Side-chain swaps in a nanobody against a bacterial DUF7718 domain-containing protein

Target, a bacterial DUF7718 domain-containing protein: MKFVVQLEVWVKEHWHPAIRYDTAHGFAHCDILHYGGKVEKVRMPALDYKEALTYADEDLEQNWQAYRERYMKEVPHDG

Starting nanobody, numbered sequentially along the chain: EVQLQASGGGFVQPGGSLRLSCAASGSTLSTYNVGWFRQAPGKEREFVSAIIRVRREVSYYADSVKGRFTISRDNSKNTVYLQMNSLRAEDTATYYCAPYIPGLPDDDYPYWGQGTQVTVSS

Here is the predicted structure of the unmutated complex.
Amino acid sequence: MKFVVQLEVWVKEHWHPAIRYDTAHGFAHCDILHYGGKVEKVRMPALDYKEALTYADEDLEQNWQAYRERYMKEVPHDG
Amino acid sequence: EVQLQASGGGFVQPGGSLRLSCAASGSTLSTYNVGWFRQAPGKEREFVSAIIRVRREVSYYADSVKGRFTISRDNSKNTVYLQMNSLRAEDTATYYCAPYIPGLPDDDYPYWGQGTQVTVSS
């Protein structure tokens, strides 16, 4: 089963992805998406797709505020 | 909000063993993913190991410690352990445990707590 699960944050009138779990490269993986477009790969244990989807859902449910706060620190203050 | 405290550090000779403990106050550890991290003087903090619950418990290790360190959970004692065997000088560091947040860079963790010092020296 292939999937994409991501958290988006509202910044300057647009939704921006902040963290994404997906199976795009034939295995489940997690990316941190930084403001400005840089992508950082995150360590993740090898899980089958069903386990990985459950893990991603629970991770985002538990930790979305930390991920939003991380992203918002990267956003430039208006100037 | 869970506060985790690492303990069990000390002095050990190369090739020796230590077991670190991670205990929670005010919350039950069995509902959290727990990670171990370490920081040597003058170096950035690095990931060591994590114990993760999905449908079953899964343990994950940095390549540098695989085969030497074992993470485990004892729910009856509300404690996560890091058993460190075959210790080397490069394992010298302050060790921290924290709720493991896989998509959060180490510098962005909100609470590290106090660590426990492990020193491997002949």

All structures and changes in binding described here come from prediction, not from measurement.

Design 1 makes the swaps I52->V and R53->S in CDR2 of the starting nanobody, which serves as the baseline. Predicted binding is essentially unchanged. I52 lies against the target's P45 and Y55, while the shorter valine keeps only Y55. The binder's V58 picks up P45, which may compensate, and its I101 gains the target's A66. Position 53 only grazes the target's E58 as either arginine or serine. Neither swap is kept.

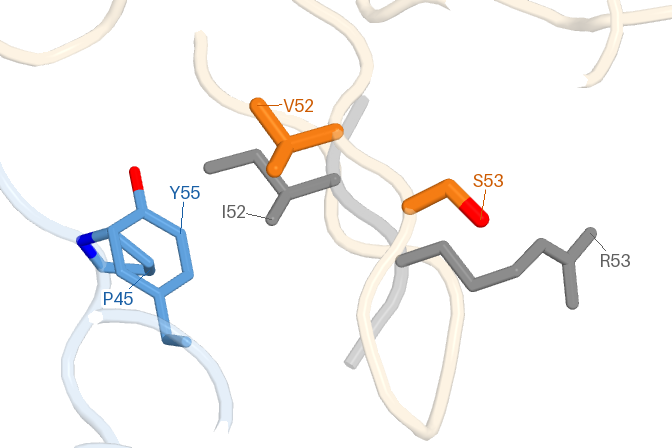
I52->V and R53->S near the target's P45 and Y55, with old side chains in gray, new ones in orange and target residues in blue. The close-ups each come from a single predicted structure, whose polar contacts are dashed; the text follows the consensus of the predictions, so the two can differ.

Design 2 swaps G103->R in CDR3, and the predicted effect is strongly negative. In the baseline, the backbone of G103 hydrogen-bonds to the target's Y67. With arginine, the nanobody has no reliable placement on the target. Glycine allows backbone shapes that other residues resist, so the loop may depend on that freedom.

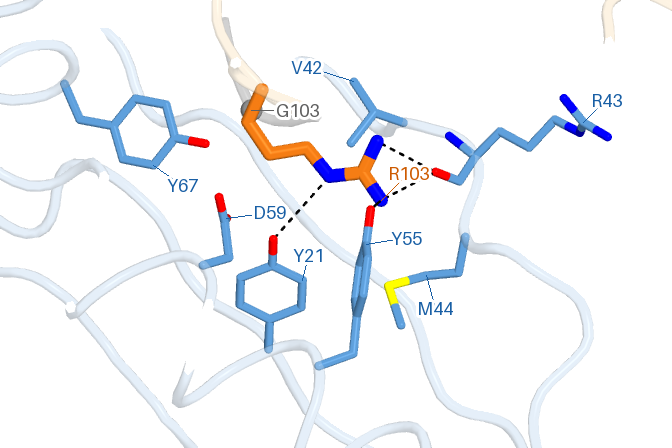
G103->R amid the target's Y21, V42, R43, M44, Y55, D59 and Y67.

Design 3, with I101->L in CDR3, is a poorer predicted binder. I101 rests against N63 and Y67 on a target helix, but the leucine version yields no trustworthy complex. The two side chains are equally large and similarly greasy, which suggests that shape matters here.

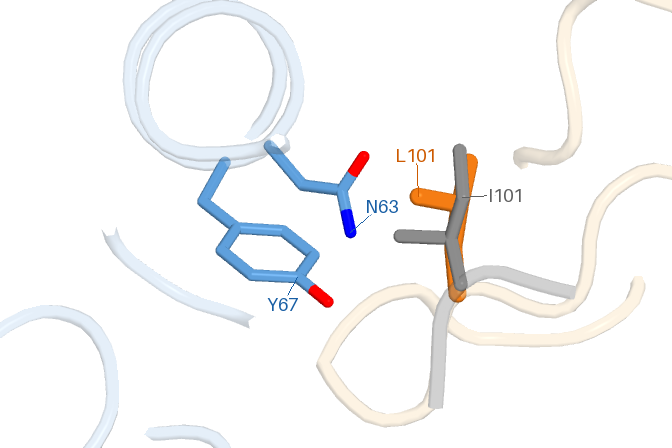
I101->L beside the target's N63 and Y67.

Design 4 tries G103->P. Predicted binding falls sharply, and the model cannot settle how the two proteins meet. Proline restricts the backbone and has no amide hydrogen to donate, and either property could disturb the stretch of loop that bonds to the target's Y67.

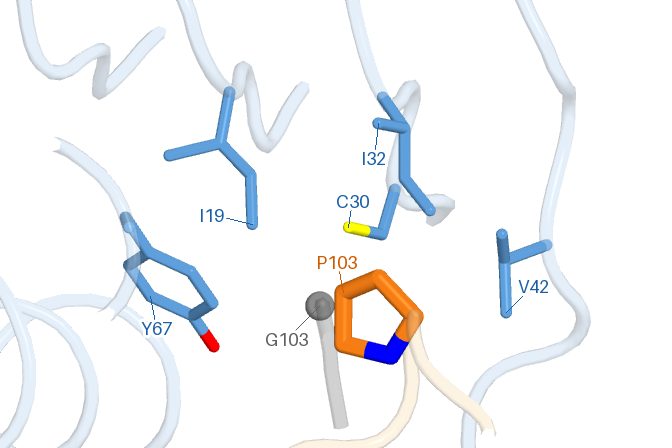
G103->P with the target's I19, C30, I32, V42 and Y67.

Design 5 carries G103->N, and its predicted effect is negative, though less so than that of arginine or proline. Again no dependable complex emerges. Asparagine can adopt some of glycine's unusual backbone angles, but it seems an inadequate substitute next to the target's Y67.

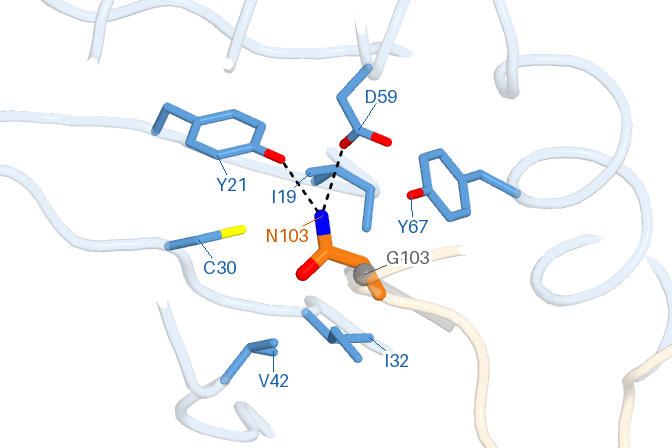
G103->N surrounded by the target's I19, Y21, C30, I32, V42, D59 and Y67.

Design 6 combines T31->R and N33->M in CDR1 and is a better predicted binder. T31 has no consistent contact, whereas R31 brushes the target's E58 and Q62. N33 only skims the target's Y55, while M33 lies against Y55 and D59 and hydrogen-bonds to Q62 through its backbone. Methionine's flexible, nonpolar chain plausibly suits the tyrosine ring, and arginine complements an acidic helix, but the swaps come together and neither can take sole credit.

Nearby, the binder's Y32 now meets the target's Q62, and its R53 forms a salt bridge with E58. The binder's V58, Y60 and D108 lose contact with the target's L47, M44 and R70, respectively. This design becomes the baseline.

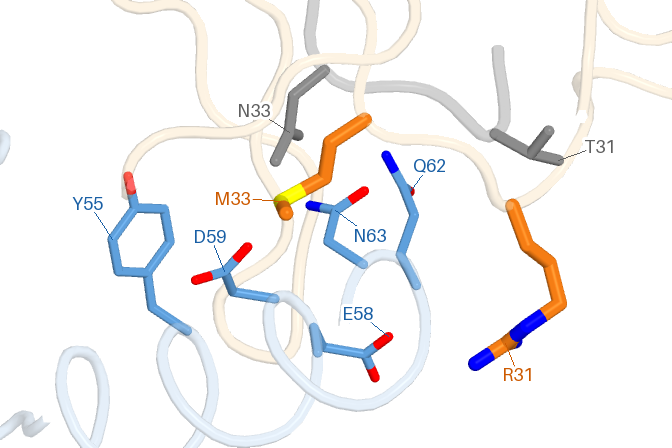
N33->M and T31->R facing the target's Y55, E58, D59, Q62 and N63.

Design 7 pairs R31->H in CDR1 with I101->Q in CDR3. The result is a much poorer predicted binder, with no convincing arrangement on the target. Histidine gives up most of the positive charge near the target's E58, and glutamine replaces an isoleucine that in this baseline contacts the target's N63, A66 and Y67. Either swap, or both, could be responsible.

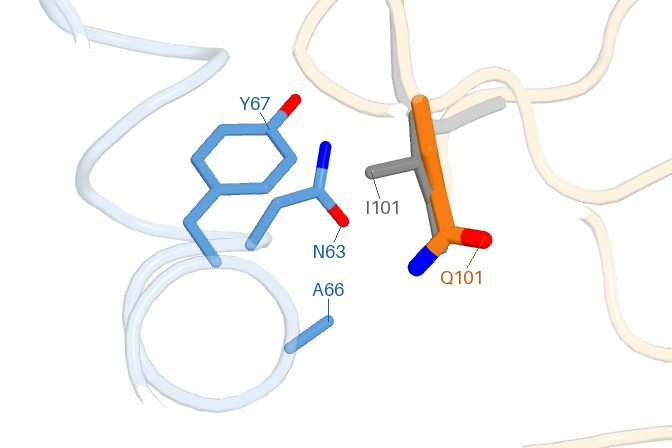
I101->Q next to the target's N63, A66 and Y67.

Design 8 introduces P110->E in CDR3, with a negative predicted effect. P110 makes no lasting contact, and the glutamate adds a salt bridge to the target's K73. However, the binder's R53 loses its bridge to the target's E58, and its L104 comes away from Y67. The proline may help hold the loop in shape, a role that an extra charge pair would not replace.

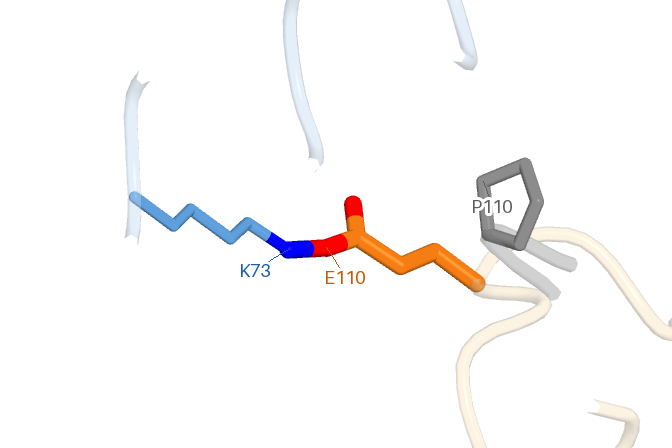
P110->E and the target's K73.

Design 9 makes two CDR3 swaps, P99->M and D106->I. It is a far poorer predicted binder, and its position on the target is uncertain. In the baseline, P99 just reaches the target's Q62, and D106 forms a salt bridge with the target's R43. Isoleucine cannot make that bridge, and losing the proline may loosen the loop, but the two effects cannot be separated.

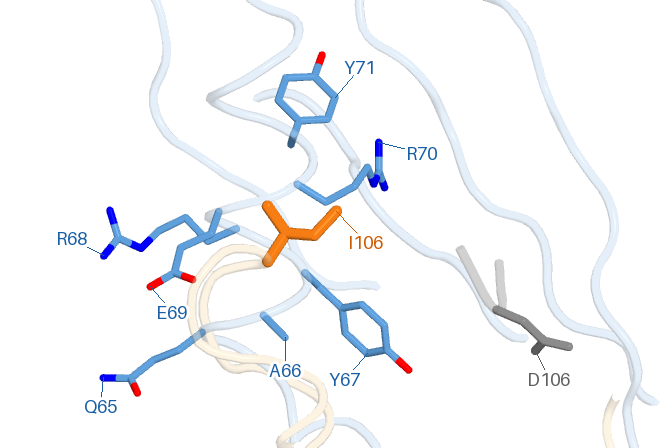
D106->I, overlaid on the baseline's pose, with the target's stretch from Q65 to Y71.

For design 10, the swap is R31->S, and the predicted effect is negative. Arginine lightly touches the target's E58 and Q62, while serine retains only the faint contact with Q62. The binder's F47, R53 and R55 also lose their packing against the target's R43, E58 and K50, respectively. R31 thus seems to matter more than its light contacts imply, perhaps through attraction to the acidic helix.

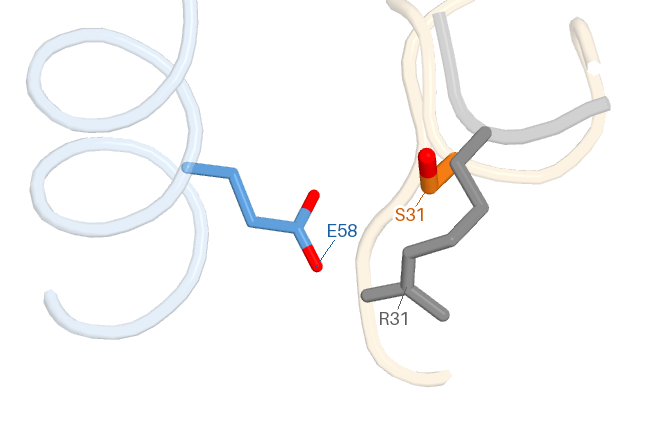
R31->S near the target's E58.

Design 11 tests I101->H, which lowers predicted binding greatly. Where isoleucine sits against the target's N63, A66 and Y67, histidine leaves the complex without a credible structure. A rigid, flat ring may fit this patch of helix badly.

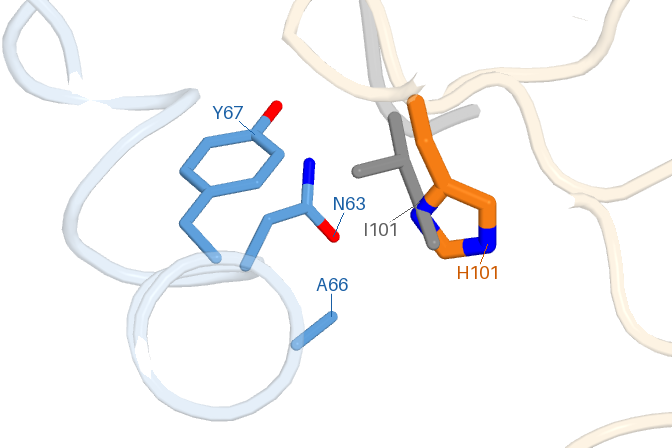
I101->H alongside the target's N63, A66 and Y67.

Design 12 swaps Y32->D in CDR1. The predicted effect is large and negative, and no binding mode is well supported. The baseline's tyrosine leans on the target's Q62. Aspartate removes that broad ring and brings a negative charge toward a helix carrying E58, D59 and E61, so lost packing and repulsion may both contribute.

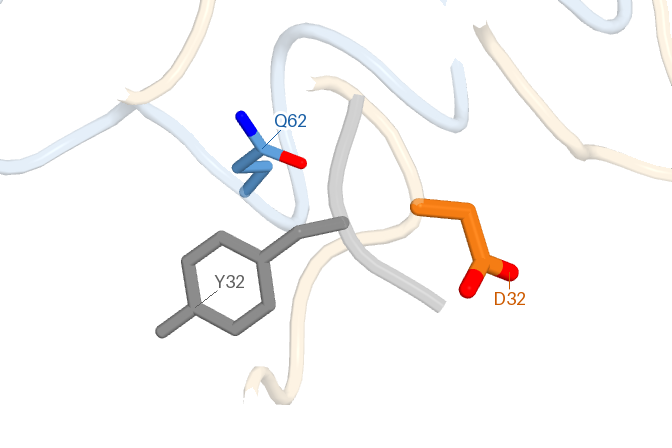
Y32->D, superimposed on the baseline's pose, with the target's Q62.

With R31->N, design 13 is a much poorer predicted binder. The arginine's light contacts with the target's E58 and Q62 give way to a complex that cannot be modelled reliably. Like serine, asparagine is short and neutral, which supports a role for reach or positive charge. The contacts do not explain why it fares worse than serine.

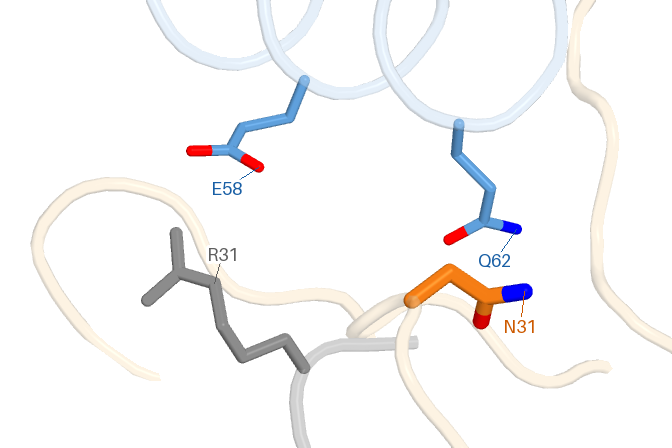
R31->N, placed on the baseline's pose, with the target's E58 and Q62.

Design 14 makes the CDR2 swap R55->G, and the predicted effect is positive. R55 presses against the target's K50 and T54, whereas glycine hardly reaches T54. The gain therefore has no new contact behind it. Removing a positive charge beside K50 may relieve repulsion, or glycine may let the loop turn more easily. The swap is carried into the new baseline.

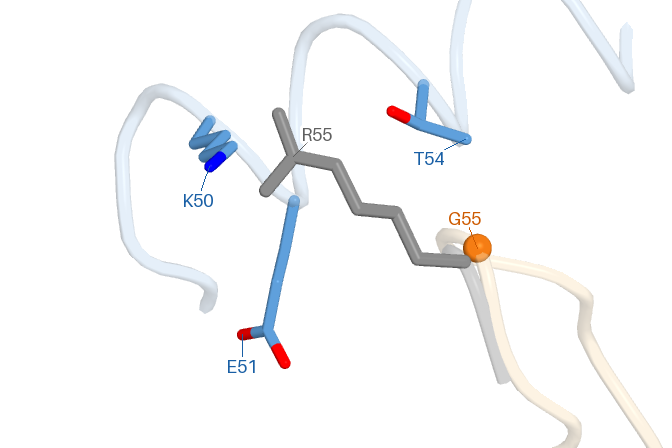
R55->G near the target's K50, E51 and T54.

Design 15, carrying G103->K, is a poorer predicted binder. Lysine preserves the backbone hydrogen bond to the target's Y67, lies against Y21, C30, V42 and Y67, and hydrogen-bonds to the backbone of R43. The binder's M33 also gains packing on the target's Q62. Yet its I52 leaves the target's P45, and its R53 loses both packing and the salt bridge with E58. A side chain can fit at position 103, then, but apparently at the expense of CDR2, and enclosing a charge among largely nonpolar groups may add to the cost.

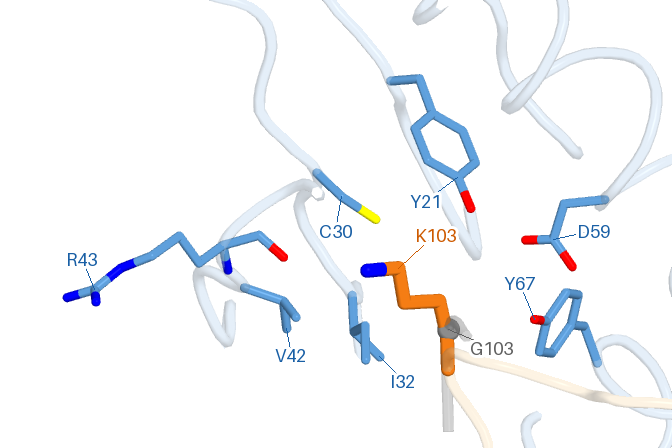
G103->K among the target's Y21, C30, I32, V42, R43, D59 and Y67.

Design 16 swaps I101->K and comes out as a better predicted binder. Lysine keeps isoleucine's contacts with the target's N63, A66 and Y67 and adds a hydrogen bond to N63. Its slender carbon chain can probably follow the helix surface while leaving a polar tip free to bond, a combination that leucine and histidine do not offer. The swap is kept.

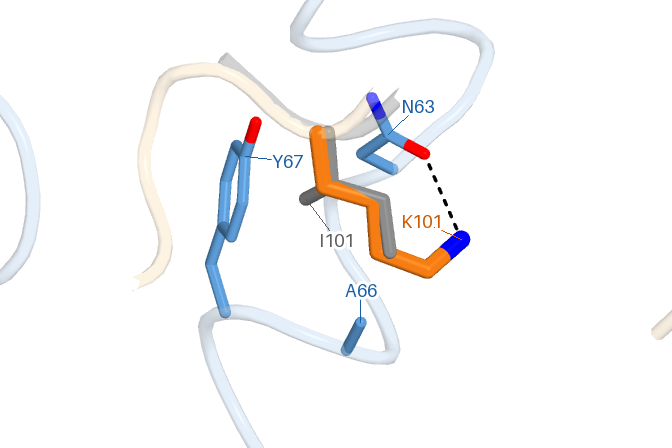
I101->K with the target's N63, A66 and Y67.

Design 16 is the best overall and a far better predicted binder than the starting nanobody, with a confidently modelled interface. It carries T31->R, N33->M, R55->G and I101->K.

Its sequence is: EVQLQASGGGFVQPGGSLRLSCAASGSTLSRYMVGWFRQAPGKEREFVSAIIRVGREVSYYADSVKGRFTISRDNSKNTVYLQMNSLRAEDTATYYCAPYKPGLPDDDYPYWGQGTQVTVSS

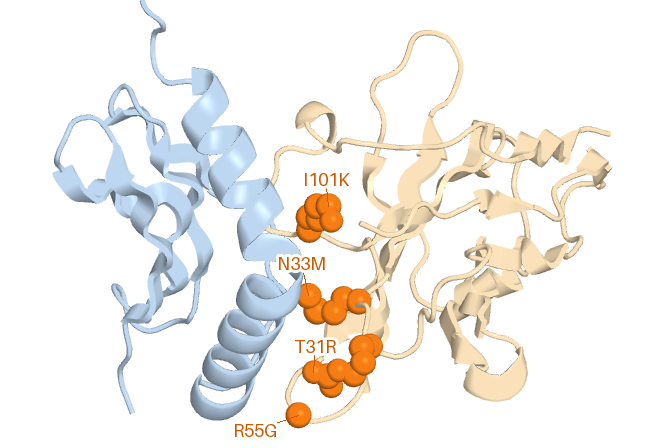
The whole final complex, with the target in pale blue, the binder in pale orange and side chains that differ from the start as orange spheres.

The predictions favor a binder that follows the target's helical surface from E51 to R70, meeting its acidic residues with positive charges. In the final model, the binder's R56 pairs with E51, R53 with E58 and R31 with E61. The target's Y55 calls for nonpolar partners, supplied by M33, I52, V54 and P102. The target's Q62 takes the ring of Y32 and backbone hydrogen bonds from M33 and Y100. At the edge, the binder's F47 and Y60 lie against the target's R43, which also pairs with D106.

Around the target's N63, A66 and Y67, the favored residue at binder position 101 is lysine, with its flexible chain and hydrogen-bonding tip. Glycine is preferred at 103, followed by L104 against the target's Y67 and R70 and P105 against its I32. Glycine also does better than arginine at binder position 55, near the target's K50.

The predictions argue against short neutral residues at binder position 31, aspartate at 32, leucine or histidine at 101, glutamate at 110 and every replacement tried at 103. They also discourage gaining a local contact at the expense of established ones, such as the salt bridge between the binder's R53 and the target's E58.